# Nanobody variants against a Bacteroidota carboxypeptidase regulatory-like domain

A loop tyrosine was the landmark of the site on this target, a carboxypeptidase regulatory-like domain-containing protein from Bacteroidota. The binder was a nanobody, numbered here sequentially along its chain. Structures and binding changes alike came from a prediction model's assessment of each variant, and none was measured.

Target sequence: MTDLRSMWWLSMLLCCSWFGCSDDPPVDDDFHASEDYNRSIQVEVKHLYDMSTAADSLLTDVTILLFEDRDNFAFGGYPDAFRITDTTGKASFEFLSGSYYWIRATHPLLGELEDSVSTPANTLSFVFLTYF

Starting nanobody: EVQLQASGGGFVQPGGSLRLSCAASGATDDTGLMGWFRQAPGKEREFVSAIIIGPITLHYYADSVKGRFTISRDNSKNTVYLQMNSLRAEDTATYYCAWQGYDGNAENEKYWGQGTQVTVSS

Backbone model:
Amino acid sequence: MTDLRSMWWLSMLLCCSWFGCSDDPPVDDDFHASEDYNRSIQVEVKHLYDMSTAADSLLTDVTILLFEDRDNFAFGGYPDAFRITDTTGKASFEFLSGSYYWIRATHPLLGELEDSVSTPANTLSFVFLTYF
Amino acid sequence: EVQLQASGGGFVQPGGSLRLSCAASGATDDTGLMGWFRQAPGKEREFVSAIIIGPITLHYYADSVKGRFTISRDNSKNTVYLQMNSLRAEDTATYYCAWQGYDGNAENEKYWGQGTQVTVSS
């Protein structure tokens, strides 16, 4: 026999009506659909072409791939998003839903770089990539 | 706005071949991520293959199709092809093409074409 009080447990566990009264860190993952796409990444790519003077240049035309799934990243799966760096050497990703991303940058001449970044809700996360 | 037209589906016996086409119109860039996805009845849509077109060209394949399927682009016709060889019953599905421009800003959305049916059966 299903107890009506056990159904109230779901309501207590999902006490979203208390948003204004909670100072605790939010519990991840229950899929606050209104907040799913509120994460951003900015990638900046430079080429350090003179190690002795630390001279560098901004790199355009770098293809930046984002992967939320580590297997897709590791084994050549398709990316969840991609961008190409602009004339300021930057690529921006907005309205992401994942909390962590693997990154692969590919330059036509300089090859590949890999990185990763955590992407907390309601934040802009920065990634700086340097080719040598 | 980008519009996608997928075609080339059909009925084929196991071991046979088909070539799917996805023609894009309304795209202002010659760069983008174009991909093929498929969905069999009662299953979730799954990734098949994708191509990134930009300063470099990158090709992607799901493990289940690697070695049998080949994605390619005809730049003169703004069309992406999926050559499907050695077809199996498990490849039976509705195949969808999708496009995402490299700009992908605040509207990180994919454009979807209508599906084309592929049926592999003896």

The nanobody's framework and CDR2 initially surrounded that tyrosine, target Tyr78, while its CDRs covered a neighboring strand bearing Phe82, Arg83 and Ile84. Each variant was built on and compared with the reference, the best design up to that point. All replacements were in the binder.

## 1. Pro55Gln/Gly104Asp

Pro55 in CDR2 rested against target Asp61 and Ile84, and the backbone of Gly104 in CDR3 hydrogen-bonded to target Arg83. Replacing both was computed to be strongly unfavorable. The variant could not be placed reliably on the target. Proline and glycine both shape loops, so either loss could have been responsible.

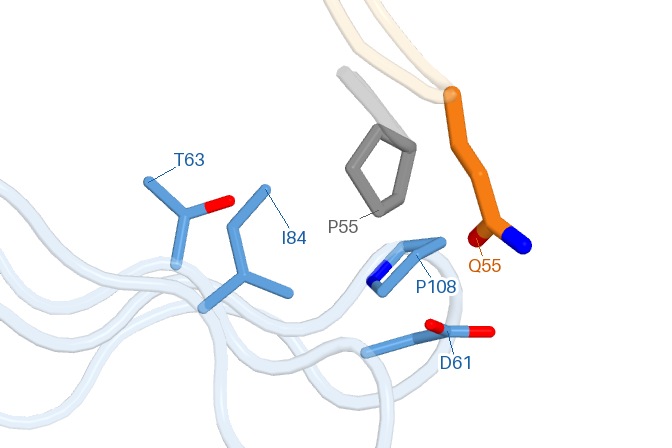
Pro55Gln overlaid on the earlier pose near Asp61 and Ile84, with the old side chain gray, the new one orange and target residues blue. These views use one predicted model apiece and draw its polar contacts as dashes; the text counts only contacts that most of the models share.

## 2. Glu107Arg

Glu107 in CDR3 had no lasting contact with the target. The charge reversal was computed to be unfavorable. Arginine reached target Tyr37 and Phe95, but the binder moved, and its Ile56 left target Thr63 and Thr106. The new contacts may not have repaid that displacement.

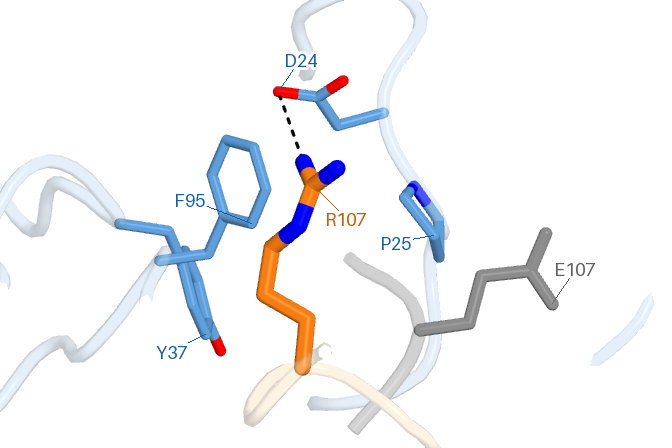
Glu107Arg near target Tyr37 and Phe95, with the old binder overlaid on the new pose.

## 3. Gly104Ser/Asn105Gln

Gly104 made its backbone bond to target Arg83, while Asn105 only grazed target Arg83, Glu94 and Phe95. The pair proved unfavorable in the computation. Serine kept the bond and glutamine leaned on Phe95, but binder Ile56 lost target Thr63, and binder Tyr60 lost target Gly77 and Pro79. Those distant losses may have outweighed the gains.

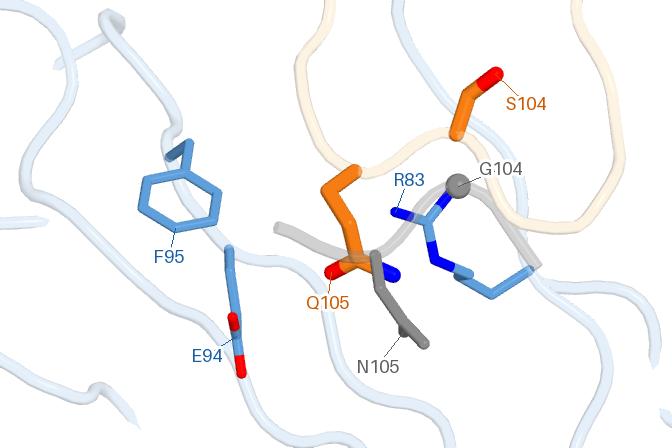
Gly104Ser/Asn105Gln beside target Arg83, Glu94 and Phe95.

## 4. Tyr102Thr/Asn108Gly

In CDR3, Tyr102 lay against target Ile84, and Asn108 brushed target Ala81, Arg83, Glu94 and Leu96. The computed effect was neutral. Threonine met Phe82 and bonded to Arg83 through its backbone, while glycine made no stable contact. Binder Ile56 lost target Thr63 and Pro108, so gains and losses perhaps canceled.

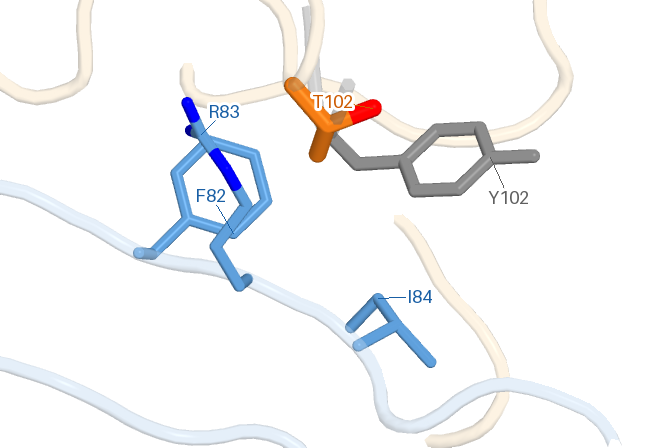
Tyr102Thr beside target Phe82, Arg83 and Ile84.

## 5. Leu33Met/Glu109Tyr

Leu33 in CDR1 sat against target Phe82, whereas Glu109 in CDR3 had no regular partner. This variant was computed to be favorable and became the reference. Methionine kept the Phe82 contact, and tyrosine found no steady partner, so the contacts offered little explanation. Flexible methionine may have fitted the aromatic ring better, but neither replacement was tested alone.

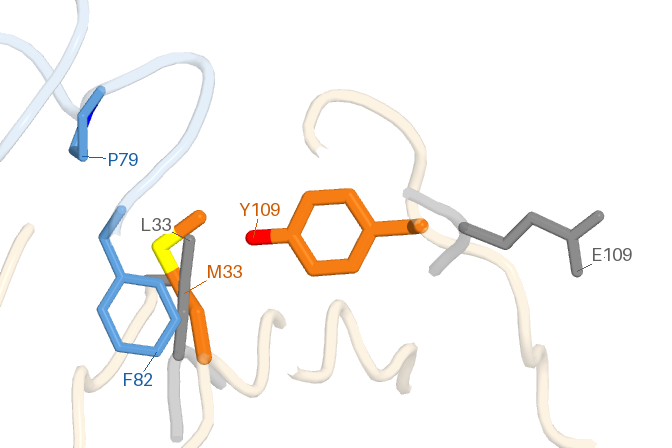
Leu33Met/Glu109Tyr with target Pro79 and Phe82.

## 6. Tyr102Arg/Gly104Leu

In the new reference, Tyr102 covered target Phe82, Arg83 and Ile84, with a backbone bond to Arg83. Gly104 skimmed target Arg83, Glu94 and Phe95. Predicted binding was essentially unchanged. Arginine put a positive charge near Arg83, and leucine hardly reached Phe82, suggesting that the tyrosine's packing was dispensable.

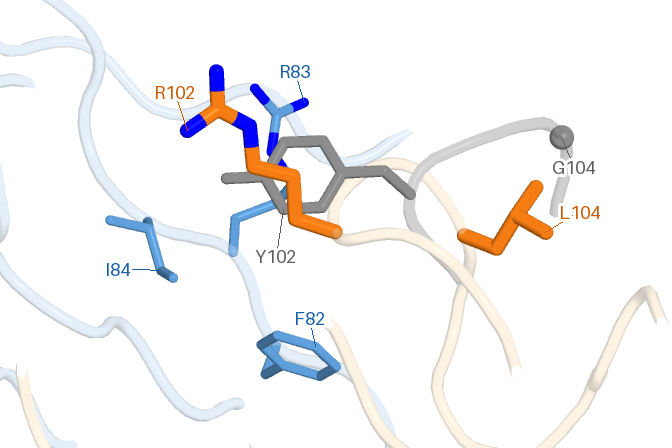
Tyr102Arg/Gly104Leu beside target Phe82, Arg83 and Ile84.

## 7. Glu107Tyr

Glu107 now touched target Leu96 and hydrogen-bonded to target Ser97 and Tyr101, but lay near the like charge of target Glu68. Its replacement was computed to be neutral. Tyrosine gave up these interactions and merely brushed target Asp80. Relief of repulsion may have offset the lost bonds.

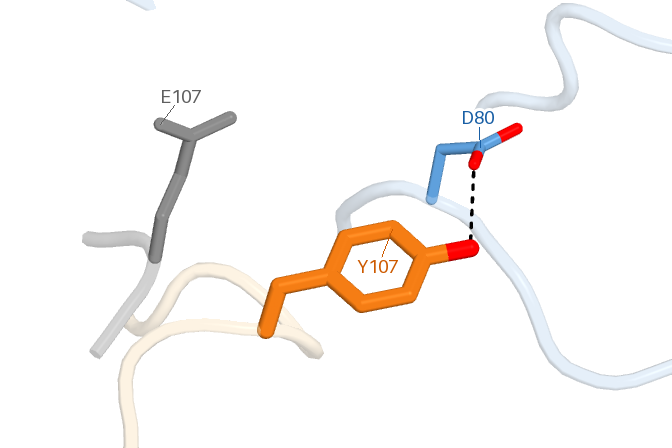
Glu107Tyr near target Asp80, with the old binder overlaid on the new pose.

## 8. Gln100Ile/Ala106Asp

In CDR3, Gln100 lightly touched target Phe82, and Ala106 nestled against target Ala81. Together the replacements were computed to be unfavorable. Neither new residue held a contact, and the binder shifted. Aspartate may have been a poor match for a spot beside target Asp80, although the isoleucine could also have disturbed the loop.

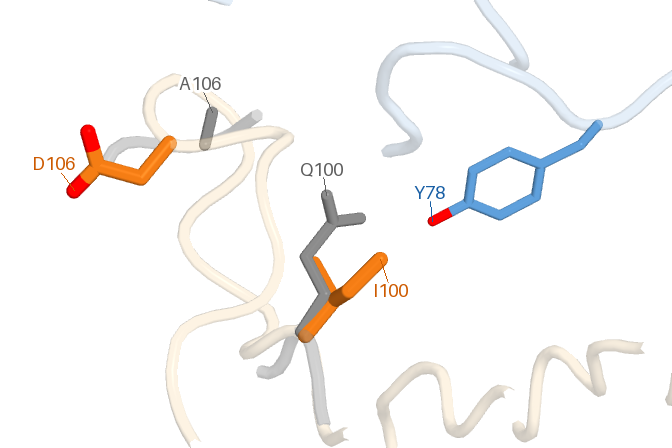
Gln100Ile/Ala106Asp near target Tyr78, with the old binder overlaid on the new pose.

## 9. Tyr102Phe/Asn105Asp

Tyr102 spanned target Phe82 through Ile84, while Asn105 just reached target Glu94. The computation showed no appreciable change. The binder moved, leaving phenylalanine loosely beside Phe82 and Arg83, and aspartate loosely beside Asp80 and Ala81. A new backbone bond between binder Ala106 and target Asp80 may have compensated.

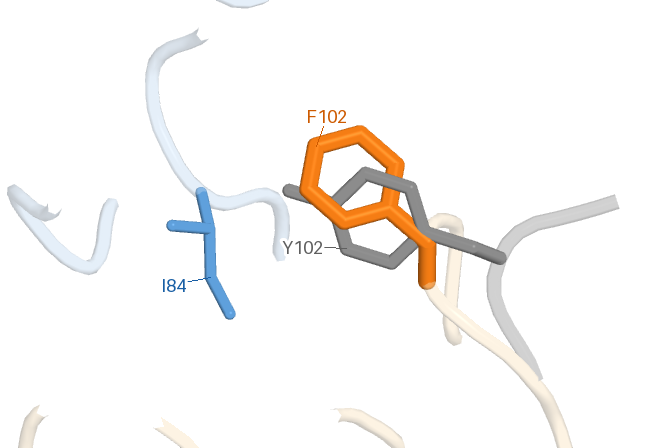
Tyr102Phe near target Ile84, with the old binder overlaid on the new pose.

## 10. Tyr102Asp

Tyr102, with its packing along target Phe82 through Ile84 and its backbone bond to Arg83, was replaced alone. The result was computed to be favorable, and this variant became the reference. Aspartate only grazed Arg83, while binder Pro55 gained target Pro108 and binder Glu107 left target Glu68. A negative charge near Arg83, which threonine, arginine and phenylalanine had not supplied, may have helped, though no steady salt bridge appeared.

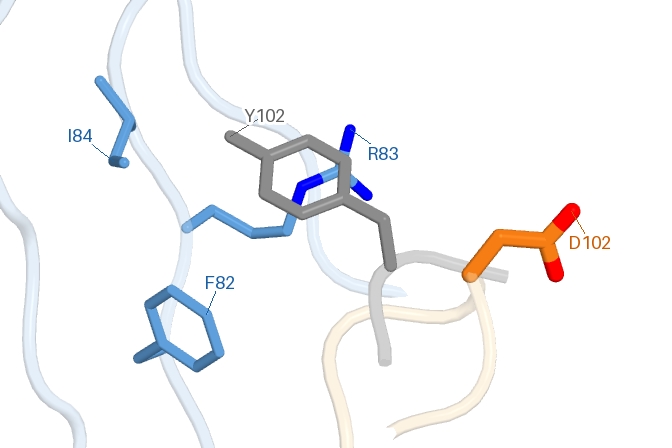
Tyr102Asp beside target Phe82, Arg83 and Ile84.

## 11. Ile56Val/Glu107Arg

Ile56 in CDR2 contacted target Thr63, Thr106 and Pro108, and Glu107 now sat near the like charge of target Asp80. The combination was computed to be neutral. The shorter valine lost Thr63. Arginine formed a salt bridge with Asp80 and both touched target Tyr78 and bonded to its backbone, without evident net benefit.

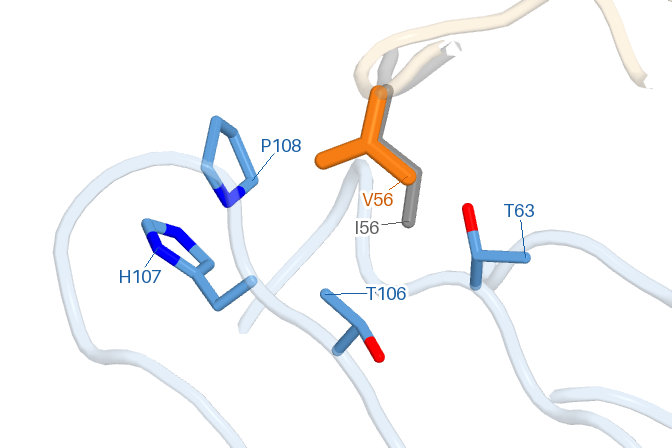
Ile56Val near target Thr63, Thr106 and Pro108, with the old binder overlaid on the new pose.

## 12. Glu107Arg/Asn108Asp

Glu107 faced target Asp80, and Asn108 had no consistent contact. Predicted binding again stayed level. Arginine made the same interactions with Asp80 and Tyr78, while aspartate remained unengaged. Since the salt bridge brought no gain with Ile56 intact either, it was probably worth little, perhaps because water competed for the charges.

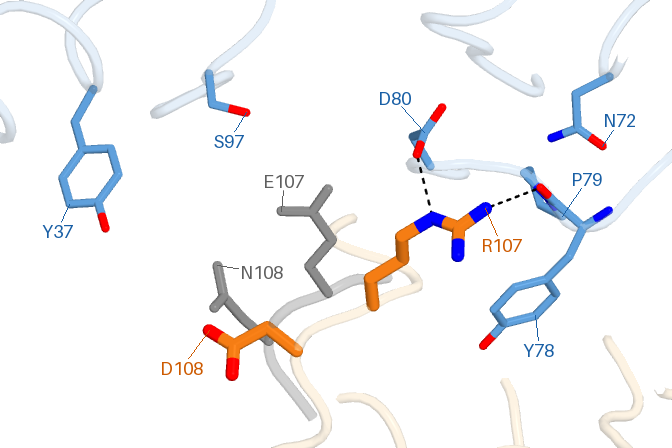
Glu107Arg/Asn108Asp with target Tyr78, Pro79 and Asp80.

## 13. Asp103Asn/Asn105His

In CDR3, Asp103 made glancing contact with target Arg83 and Phe95, as did Asn105 with target Asp80 and Ala81. The pair made no real computed difference. Asparagine stayed loosely by Arg83, while histidine lay against target Leu96 and bonded to the backbone of target Glu94. These peripheral contacts apparently added little.

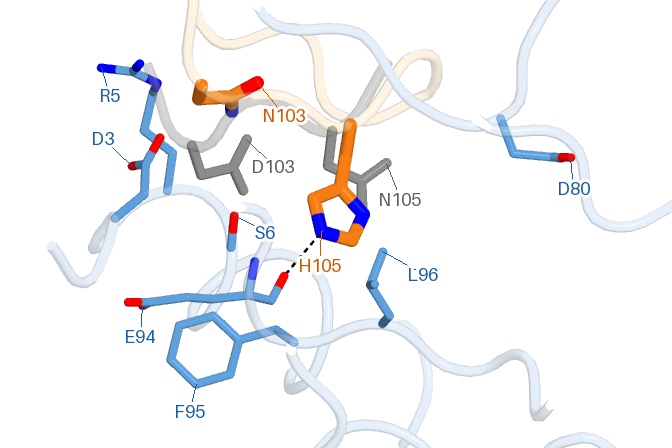
Asp103Asn/Asn105His near target Asp80, Glu94 and Leu96, with the old binder overlaid on the new pose.

## 14. Asp103Arg

Asp103, at the fringe of target Arg83 and Phe95, had its charge reversed. This was computed to be neutral. Arginine pressed against Arg83, and both its backbone and that of binder Gly104 bonded to that residue. Repulsion between the arginines may have canceled the benefit.

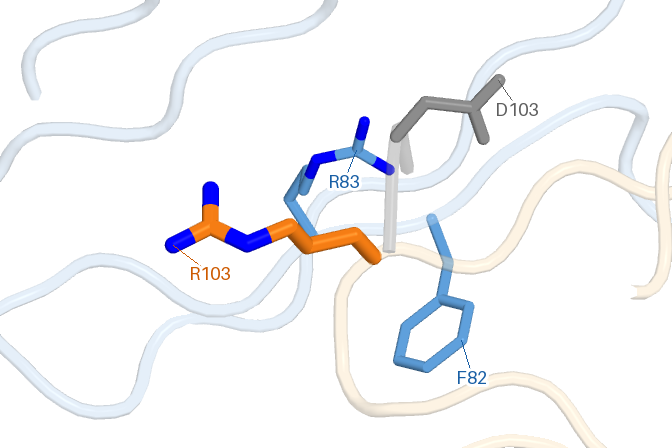
Asp103Arg near target Phe82 and Arg83, with the old binder overlaid on the new pose.

## 15. Pro55Ser

Pro55 was by now seated among target Asp61, Ile84 and Pro108. Serine there was computed to be strongly unfavorable. It hydrogen-bonded to target Thr63 and the Asp61 backbone but lost Ile84 and Pro108. Polar bonds seemingly could not replace the ring's nonpolar fit or its restraint on the loop.

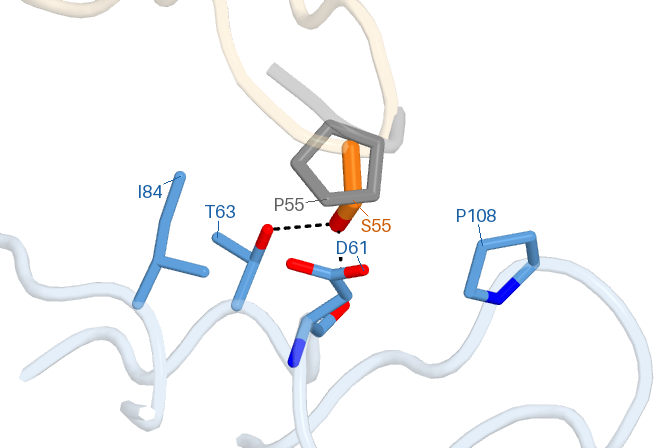
Pro55Ser among target Asp61, Thr63, Ile84 and Pro108.

## 16. Pro55Trp

The same proline, between target Asp61, Ile84 and Pro108, gave way to a large aromatic residue. The computed effect was highly unfavorable. Tryptophan touched Pro108 and hydrogen-bonded to Asp61, but missed Ile84, and binder Ile56 lost target Thr63. As with serine, this pointed to proline's compact, rigid shape, which hydrophobic bulk did not reproduce.

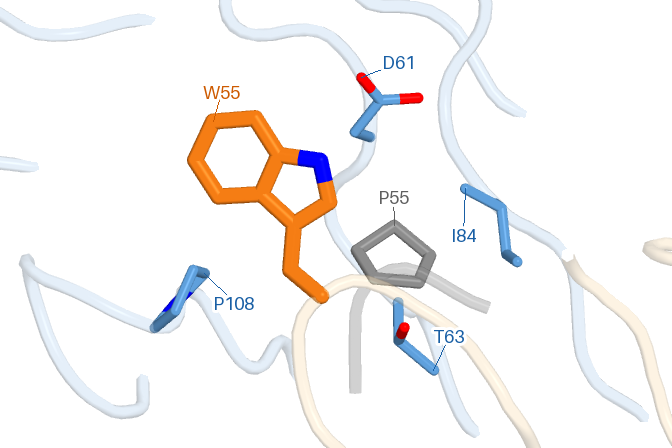
Pro55Trp among target Asp61, Thr63, Ile84 and Pro108.

## 17. Ile52Val/Leu58Val

In CDR2, Ile52 rested on target Phe82 and Leu58 on target Leu65. Shortening both was computed to be strongly unfavorable. Val52 still met Phe82, but Val58 no longer held Leu65. Thinner hydrophobic packing was the likely cost, and a new salt bridge from binder Asp102 to target Arg83 did not make up for it.

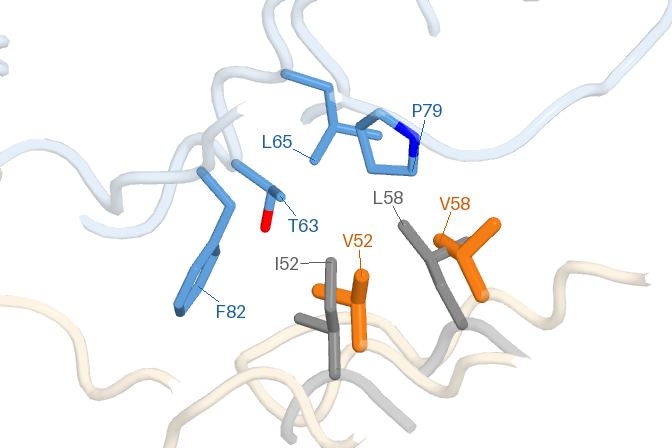
Ile52Val/Leu58Val with target Leu65 and Phe82.

## 18. Leu58Ile

Leu58, the partner of target Leu65, was exchanged for its isomer. The change was computed to be neutral. Isoleucine only skimmed Leu65, so a snug contact there seemed inessential. This hinted that Ile52Val contributed to the preceding loss, although neither valine was tested alone.

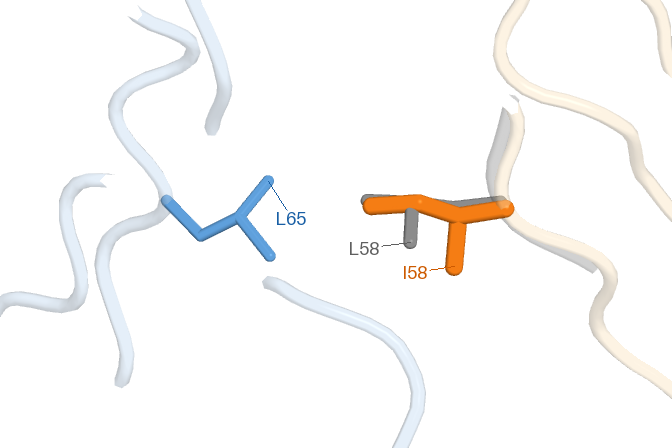
Leu58Ile beside target Leu65.

## The final design

The best design was variant 10, carrying Leu33Met/Tyr102Asp/Glu109Tyr. It was computed to be far more favorable than the start, with a confidently modelled interface.

Final nanobody: EVQLQASGGGFVQPGGSLRLSCAASGATDDTGMMGWFRQAPGKEREFVSAIIIGPITLHYYADSVKGRFTISRDNSKNTVYLQMNSLRAEDTATYYCAWQGDDGNAENYKYWGQGTQVTVSS

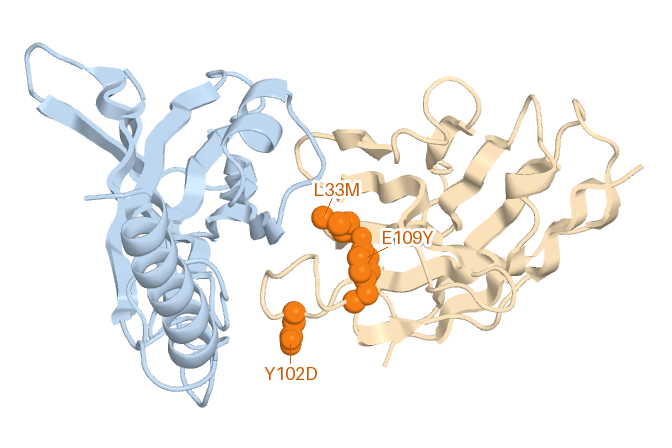
The final complex, with the target pale blue, the binder pale orange and the side chains that differ from the start as orange spheres.

## What the predictions favored

The modelled interface centered on two target aromatics. Tyr78 was enclosed by binder Met33, Phe47, Ala50 and Tyr60, and in the final model it also hydrogen-bonded to binder Tyr109. Phe82 was covered by binder Met33 and Ile52. Alongside, binder Thr31 met target Ile84, and the backbones of binder Gly104 and Ala106 paired with those of target Phe82 and Asp80.

The predictions favored proline at binder position 55, flanked by aliphatic residues: isoleucine at 52, isoleucine or valine at 56, and leucine or isoleucine at 58. They also favored aspartate at 102, near target Arg83, and methionine at 33 together with tyrosine at 109. Much of CDR3 tolerated change, but extra hydrogen bonds and salt bridges there did not reliably improve predicted binding. The changes to avoid were replacing Pro55, shortening 52 and 58 together, the pairs Gly104Ser/Asn105Gln and Gln100Ile/Ala106Asp, and reaching for peripheral contacts at the expense of CDR2's seating.